Target, serine acetyltransferase from Cyanophyceae: MRNALKKTLQLITLPLLLPFLVSNQRSVIFSDVRRWSNIYNLTNQNDLNNLLYLLLQKEFRSLYYYRIHQGNLFGVIIATPLSFIFKKEENLYIWCKNIGSGLFIQHGFSTVISAKSVGDNCWINQQVTVGHNGVGNSPTIGNNVAIRAGAKVIGDIKIGDNVIIGANAVVVKDIPPNCVVVGVPAYIIKRDGIKVYEKLT

Starting nanobody, numbered sequentially rather than by an antibody scheme: QVQLVESGGGLVQVGGSLRLSCVVSGSSVDLDFIGWYRQAPGKRREMVADILGDDFIHYAGSVKGRFTISRDNAKKTSYLQMNNVKPEDTGVYYCRLDYYNGYWGQGTQVTVSS

Predicted structure:
Amino acid sequence: MRNALKKTLQLITLPLLLPFLVSNQRSVIFSDVRRWSNIYNLTNQNDLNNLLYLLLQKEFRSLYYYRIHQGNLFGVIIATPLSFIFKKEENLYIWCKNIGSGLFIQHGFSTVISAKSVGDNCWINQQVTVGHNGVGNSPTIGNNVAIRAGAKVIGDIKIGDNVIIGANAVVVKDIPPNCVVVGVPAYIIKRDGIKVYEKLT
Amino acid sequence: QVQLVESGGGLVQVGGSLRLSCVVSGSSVDLDFIGWYRQAPGKRREMVADILGDDFIHYAGSVKGRFTISRDNAKKTSYLQMNNVKPEDTGVYYCRLDYYNGYWGQGTQVTVSS
């Protein structure tokens, strides 16, 4: 109800600004903030205030610490003791060298993101596994990919841009761009805006 | 371009029912990945009900058993049936279509009064 309560809650996360201010990851973190703020429809257009608000959420803190750890040592050193106070989502694992801007993690529990790379503006739900089936056999995820609850994306496969992976789908083969896939094993139900029924090859 | 327009909001008594509609225009895509979100006053926008493919539907815990999401692909319309509404259901309701980084509607106000 009151803006004063929102401002009071934002003071709680104020210490987490320190790693941000010394980090070389500020630009990508603000890109994340803008994406999450748009999805949450936050009316405050001040990126810094939105960052403090989002840092109240464990899923966002997981992404935030991931970004800081991709950056310079000073940010990491300062963030490390803070992470014992402001805990990340403990059952969310982000093992990926390169994640593009604007990753949105909805709920995020029981989720593993072990990919070679993830593109920009992806959306990943809870109970998702993006993982390898052997050393070096990890997925490459394109831009604007949505991976819905319970989906599994396994192996040395490429997921094209603008793909939707439906809930509980099991993907073990490449997916071309602009496709919607569902099922176990996954198959294409839409390609380039056209309804289809195609097995993955 | 793709446009989503919500309607059917308004004032409803506690324990009452209301049906929201979301009409999608400007595209031939189906509504197999459409969801409803709501934003209570002073809160962030959050998922209420989401169709995640075929017959897989996910509801927020606070509305499960009371709300039902459906869609009519021929009419390009999604519905949110709200039964046994509570004061905490007050807010602006949005539909979202999960194609190409997502499309949002402008929202429709629902106010639950005692």
């Amino acid at each position: 109800m009151r803006n004063a309560l929102k401002k009071t809650l934002q003071l709680i996360t104020l210490p987490l600004l320190l790693p941000f201010l010394v980090s070389n990851q500020r630009s990508v973190i603000f890109s994340d903030v803008r994406r999450w703020s748009n999805i949450y429809n936050l009316t405050n257009q001040n990126d810094l205030n939105n960052l403090l608000y989002l840092l109240l959420q464990k899923e966002f803190r997981s992404l935030y610490y991931y970004r800081i750890h991709q950056g310079n040592l000073f940010g990491v050193i300062i963030a490390t003791p803070l992470s014992f106070i402001f805990k990340k989502e403990e059952n969310l694992y982000i093992w990926c060298k390169n994640i593009g801007s604007g990753l949105f993690i909805q709920h995020g529990f029981s989720t593993v993101i072990s990919a070679k790379s993830v593109g920009d503006n992806c959306w990943i739900n809870q109970q998702v596994t993006v993982g390898h089936n052997g050393v070096g056999n990890s997925p490459t995820i394109g831009n604007n990919v949505a991976i819905r609850a319970g989906a599994k994306v396994i192996g040395d496969i490429k997921i094209g841009d603008n793909v939707i992976i439906g809930a509980n789908a099991v993907v073990v083969k490449d997916i071309p761009p602009n496709c919607v896939v569902v099922g176990v094993p996954a198959y294409i139900i839409k390609r380039d805006g056209i309804k289809v029924y195609e097995k993955l090859t | 371009q793709v446009q989503l327009v919500e309607s059917g909001g308004g004032l409803v008594q506690v324990g009452g029912s209301l049906r929201l509609s979301c009409v999608v225009s400007g595209s031939s895509v189906d509504l197999d990945f459409i969801g409803w979100y709501r934003q209570a006053p002073g809160k962030r926008r959050e998922m209420v009900a989401d169709i995640l493919g075929d017959d897989f539907i996910h509801y927020a815990g606070s509305v499960k058993g009371r709300f039902t999401i459906s869609r009519d692909n021929a009419k390009k319309t999604s519905y949110l049936q709200m039964n046994n509404v509570k004061p905490e259901d007050t807010g602006v309701y949005y539909c979202r279509l999960d194609y190409y980084n997502g499309y949002w509607g402008q929202g429709t106000q629902v106010t639950v009064s005692s």

All structures and binding effects described here are computational predictions, not laboratory measurements.

## Design 1: position 33

F to I at position 33 versus the starting design: a large predicted advantage to the starting design, which is kept. In CDR1, the binder's F33 rests against target I164, G166 and V180. With isoleucine, the binder can no longer be placed reliably on the target. Both side chains are hydrophobic, so this patch probably needs the breadth of a flat ring, which can lie close to a glycine.

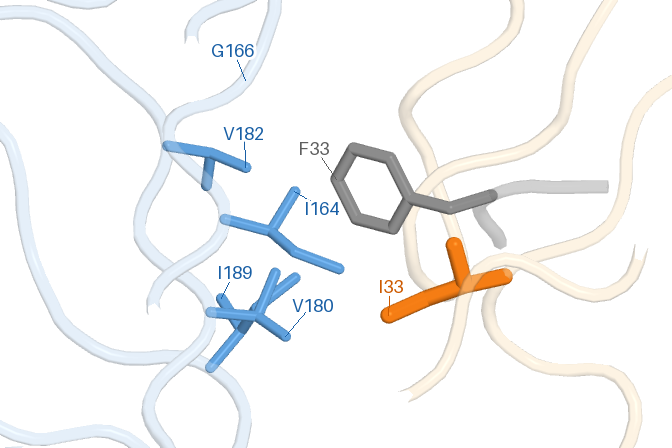
F to I at binder position 33, with the old side chain in gray, the new one in orange, and target I164, G166, V180, V182 and I189 in blue. Here and below, any dashes link polar atoms that lie close in one sampled model; the text follows the consensus of the predictions, so the two can differ.

## Design 2: positions 29 and 52

Relative to the starting design, V to D at position 29 with L to W at position 52 makes the nanobody a far poorer predicted binder. Binder V29 only grazes target K190, while L52 in CDR2 lies against target R148 and forms a backbone-to-backbone hydrogen bond with A167. The variant has no dependable binding mode and is dropped. Tryptophan may be too bulky for that close backbone approach, but the effects of the two substitutions cannot be separated.

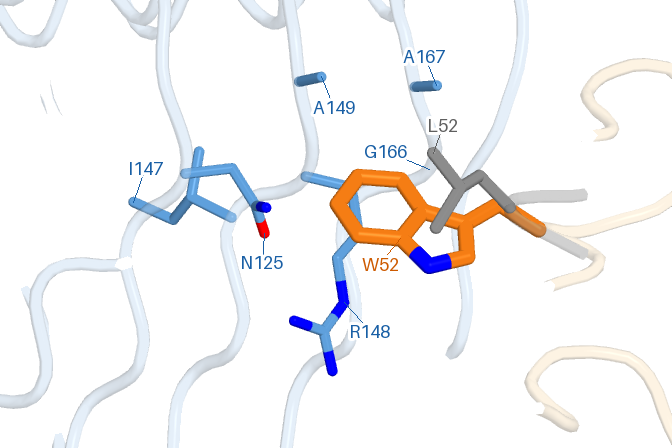
L to W at position 52, overlaid on the earlier pose near target R148, A149, G166 and A167.

## Design 3: position 100

In terms of predicted binding, Y to T at position 100 is a large step backward from the starting design. Binder Y100 in CDR3 leans on target N162, and with threonine the arrangement of the complex becomes uncertain. The short, branched side chain presumably cannot cover the surface that the ring reaches. Tyrosine stays.

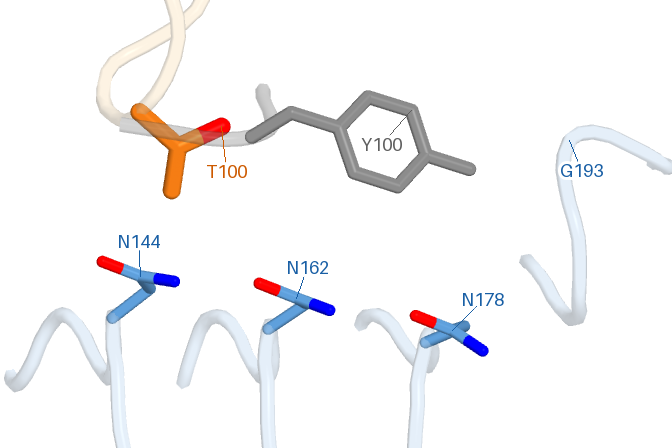
Y to T at position 100, with target N144, N162, N178 and G193.

## Design 4: position 101

N to R at position 101 is predicted to strongly disfavor complex formation. Binder N101 in CDR3 only brushes target R35, N121 and N144, yet the arginine variant finds no convincing fit. A long, positive side chain could crowd this spot or repel target R35. The starting design remains the best so far.

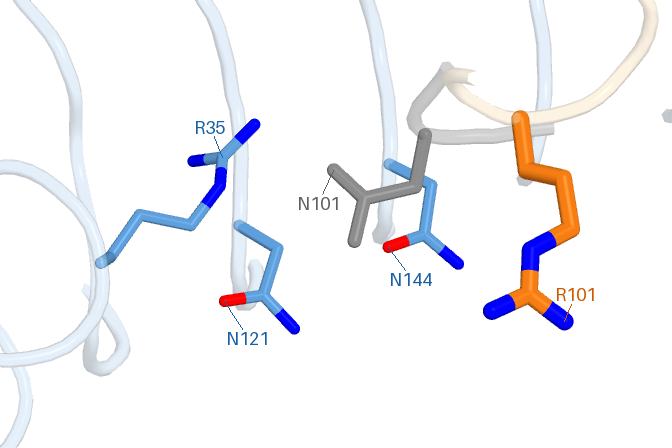
N to R at position 101, overlaid on the earlier pose near target R35, N121 and N144.

## Design 5: position 101

N to T at position 101 versus the starting design: the starting design wins by a wide predicted margin. Threonine is small and neutral, but it also leaves the binder without a reliable placement, so charge alone cannot explain this position. Asparagine's faint contacts with target R35, N121 and N144 do not account for the loss either. The shape of the loop may matter more.

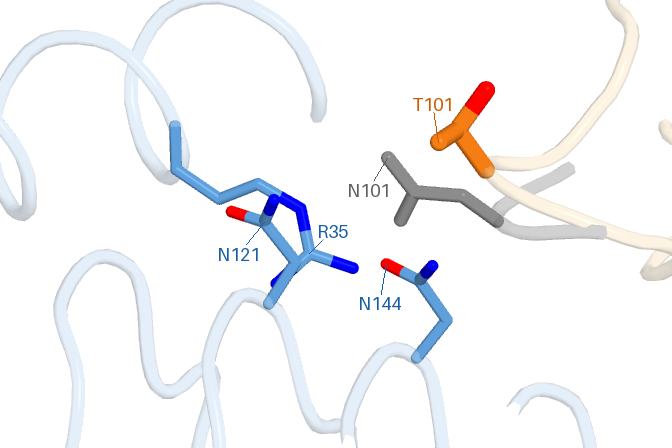
N to T at position 101, overlaid on the earlier pose near target R35, N121 and N144.

## Design 6: positions 98 and 99

Relative to the starting design, D to F at position 98 with Y to V at position 99 gives a much poorer predicted binder. In CDR3, D98 forms a salt bridge with target R148, and Y99 sits against target I164, V180 and K190. No trustworthy complex emerges for the variant, and neither substitution is kept. Losing the negative charge may be costly because binder R96 also lies near target R148, although the smaller side chain at 99 could share the blame.

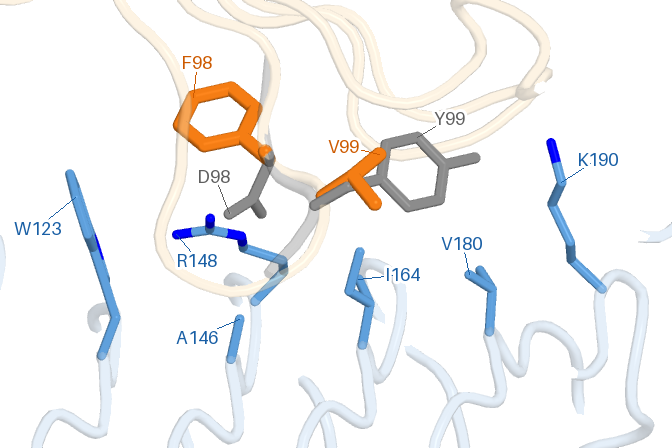
D to F at position 98 and Y to V at position 99, overlaid on the earlier pose near target R148, I164, V180 and K190.

## Design 7: position 101

In terms of predicted binding, N to G at position 101 is an improvement over the starting design. Of asparagine's light contacts, glycine keeps only the one with target N144. The gains appear elsewhere: binder Y100 now reaches target N178, and binder V29 meets target G193.

Given the results with arginine and threonine, a reasonable inference is that CDR3 settles better with a flexible backbone and no side chain here. G101 is carried forward.

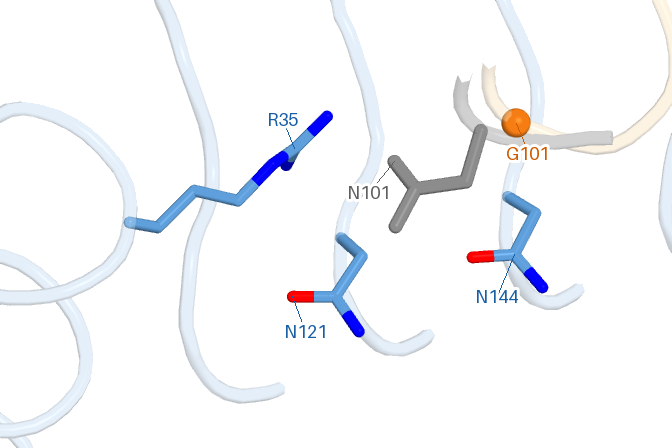
N to G at position 101, with target R35, N121 and N144.

## Design 8: position 54

D to L at position 54 is expected to favor complex formation compared with the best design so far. This CDR2 residue rests on target V182 both before and after. Leucine probably suits that nonpolar partner better, since a carboxylate pays a price for being shielded from water. Elsewhere, binder F56 gains contact with target N168, while binder V29 and Y99 ease away from target G193 and V180, respectively. L54 joins G101 in the best design so far.

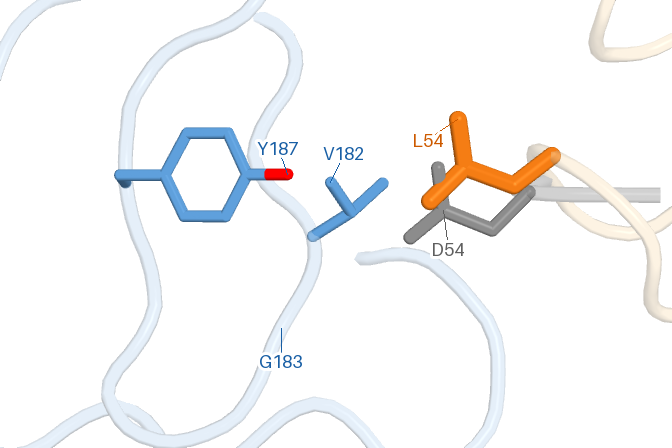
D to L at position 54, with target V182, G183 and Y187.

## Design 9: positions 56 and 58

F to Q at position 56 with H to F at position 58, versus the best design so far: predicted advantage to the variant. Binder F56 lies against target A167 and N168. Glutamine stays against A167 and adds hydrogen bonds to its backbone and to N168. Binder H58 only skims target H107 and Q126, whereas phenylalanine settles onto A149 and A167.

Binder L52 loses its packing against target A167, and binder R96 is no longer close to the like-charged target R35. CDR2 seems better matched, with an amide facing polar groups and a ring covering alanines, though this comparison cannot divide the credit. Both substitutions are carried forward with L54 and G101.

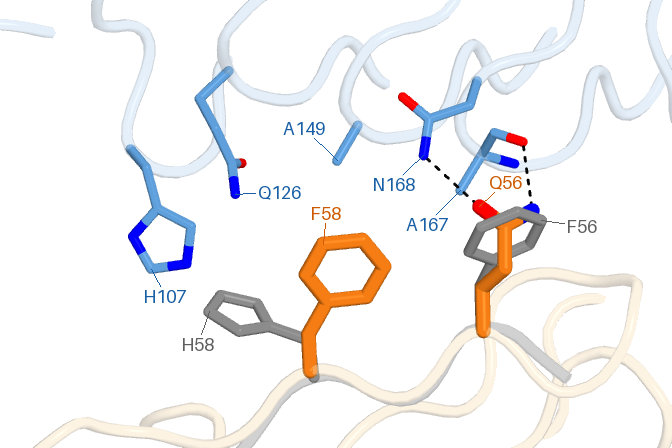
F to Q at position 56 and H to F at position 58, with target H107, Q126, A149, A167 and N168.

## Design 10: position 98

Relative to the best design so far, D to E at position 98 makes the nanobody a poorer predicted binder. Glutamate keeps the salt bridge to target R148 and the contact with I164, and adds packing against A146 and R148. However, binder F58 comes off target A149 and A167, and binder R96 is again near target R35. The longer side chain may preserve the charge pair at the cost of shifting the rest of the interface. Aspartate stays.

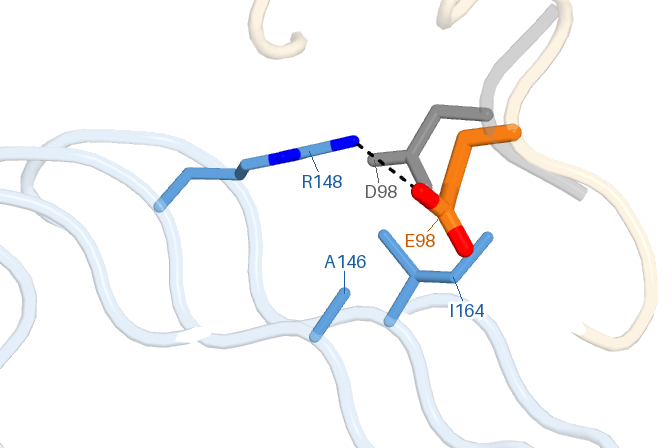
D to E at position 98, with target A146, R148 and I164.

## Design 11: positions 56 and 99

In terms of predicted binding, Q to L at position 56 with Y to S at position 99 is a step backward from the best design so far. Leucine still touches target A167 but cannot make glutamine's hydrogen bonds to A167 and N168, and binder F58 loses its hold on A167. Binder Y99 by now only grazes target I164, K190 and G193, and serine grazes I164 alone. The lost hydrogen bonds look like the likelier cause, but neither substitution is tested by itself. Both are dropped.

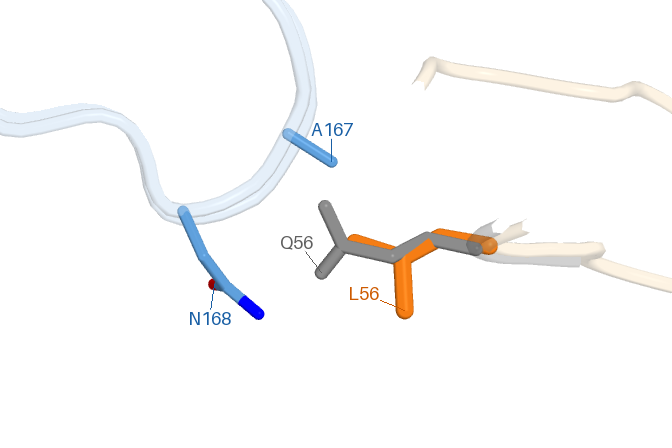
Q to L at position 56, with target A167 and N168.

## Design 12: positions 28 and 30

S to E at position 28 with D to I at position 30 is predicted to strongly disfavor complex formation. In the best design so far, binder S28 has only glancing contact with target K190 and G193, while binder D30 forms a salt bridge with K190. The variant has no well-defined placement and is set aside. Removing that charge pair is a plausible cause, and if so, the new acid at 28 does not make up for it.

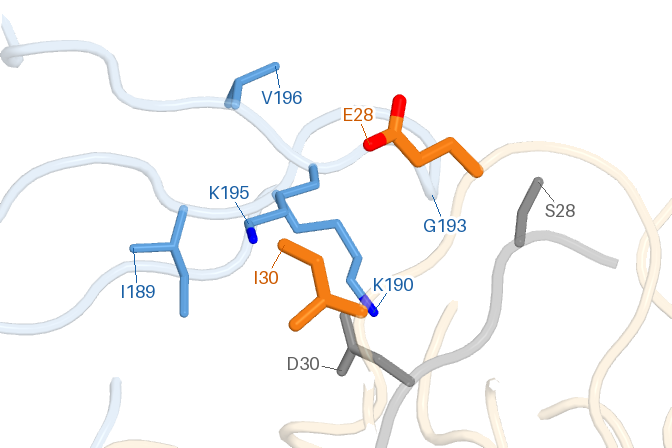
S to E at position 28 and D to I at position 30, with target I189, K190, G193, K195 and V196.

## Design 13: position 58

F to N at position 58 versus the best design so far: the prediction favors keeping phenylalanine. The ring covers target A149 and A167, whereas asparagine makes no lasting contact, and binder Q56 loses its hydrogen bond to the A167 backbone. Binder R96 also returns to the vicinity of target R35. A salt bridge from binder D30 to target K195 and contact between binder Y99 and target V180 do not compensate. The ring may help hold its CDR2 neighbors in place.

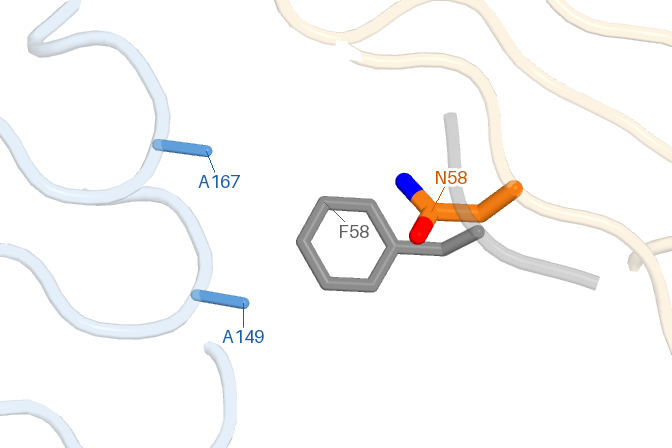
F to N at position 58, with target A149 and A167.

## Design 14: position 58

Relative to the best design so far, F to V at position 58 yields a far poorer predicted binder. Like asparagine, valine fails to engage target A149 and A167, and the hydrogen bond from binder Q56 to the A167 backbone disappears. Binder L54 also leaves target V182, although binder L52 regains contact with target A167. Hydrophobicity alone seems insufficient without the reach of the ring, so F58 stays.

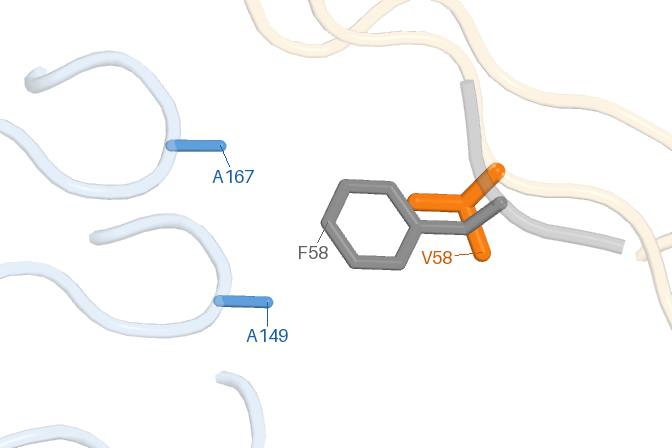
F to V at position 58, with target A149 and A167.

## Design 15: positions 33 and 52

In terms of predicted binding, F to I at position 33 with L to D at position 52 is a major step backward from the best design so far. The substitutions remove the ring on target I164, G166 and V180 and the leucine against target R148, and no reliable complex results. Aspartate could in principle pair with R148, but it does not rescue I33, which already fares badly alone in design 1. Its own effect remains unknown, and neither substitution is kept.

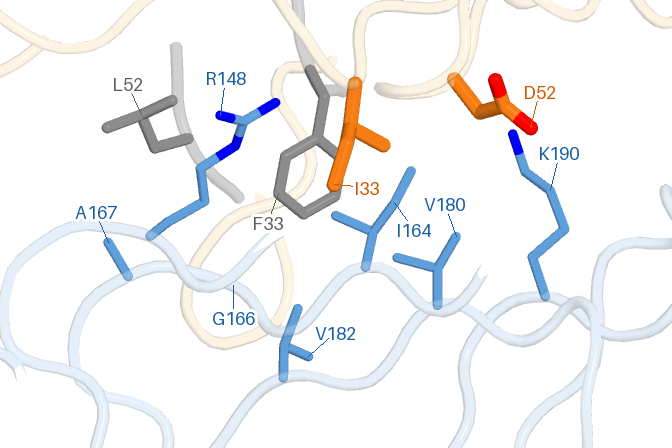
F to I at position 33 and L to D at position 52, with target R148, I164, G166, A167 and V180.

## Design 16: position 30

D to Y at position 30 is expected to strongly disfavor complex formation compared with the best design so far. Tyrosine cannot replace the salt bridge from binder D30 to target K190, and the binder's placement becomes uncertain. Together with design 12, this suggests that the position needs a negative charge beside the target's lysines. D30 is retained.

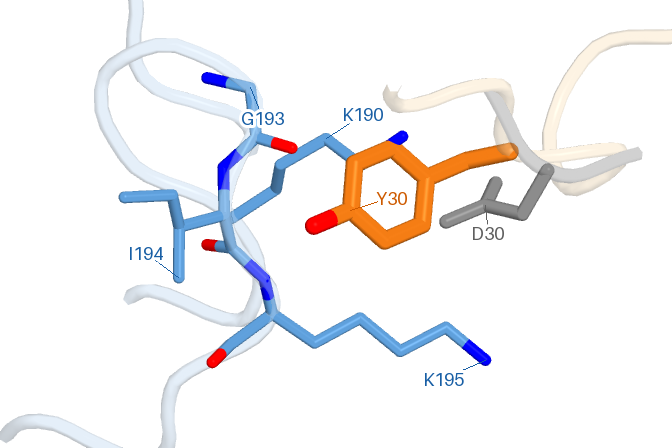
D to Y at position 30, overlaid on the earlier pose near target K190, G193, I194 and K195.

## What the target favors

The best design overall is design 9, which is predicted to bind far better than the start, with a confidently modelled interface. It carries D to L at position 54, F to Q at position 56, H to F at position 58 and N to G at position 101.

Final sequence: QVQLVESGGGLVQVGGSLRLSCVVSGSSVDLDFIGWYRQAPGKRREMVADILGLDQIFYAGSVKGRFTISRDNAKKTSYLQMNNVKPEDTGVYYCRLDYYGGYWGQGTQVTVSS

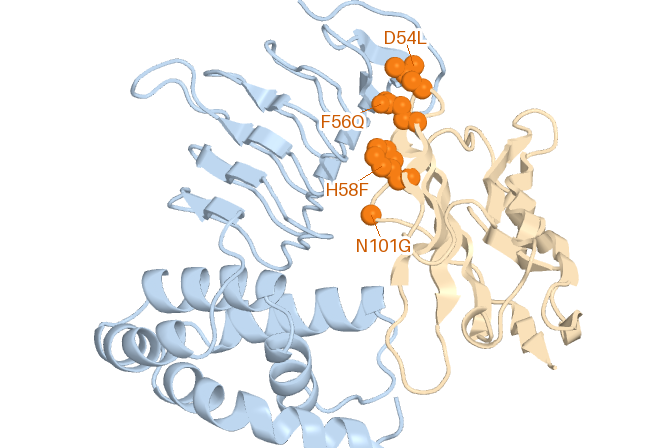
The whole final complex, with the target in pale blue, the binder in pale orange, and side chains that differ from the start as orange spheres.

The predictions favor a binder that covers the target's small nonpolar residues: aromatic rings at 33 (on I164, G166 and V180) and 58 (on A149 and A167), and leucine at 54 (on V182). They also favor a hydrogen-bonding side chain at 56 for target A167 and N168, tyrosine at 100 against target N162 and N178, and glycine at 101. Aspartates at 30 and 98 pair with target K190 and R148, respectively, and binder L52 lies along R148. The evidence for 52 and 56 comes only from paired substitutions.

Binder framework residues Q39, R44, R45, Y94 and W104 engage the target's N38 to N41 stretch, while binder Y37 and R96 meet target Q106 and W123. None of these is varied, so their preferences are untested.

The predictions argue against trading the rings at 33, 58 or 100 for smaller side chains, removing the acid at 30, lengthening the acid at 98, or placing arginine or threonine at 101.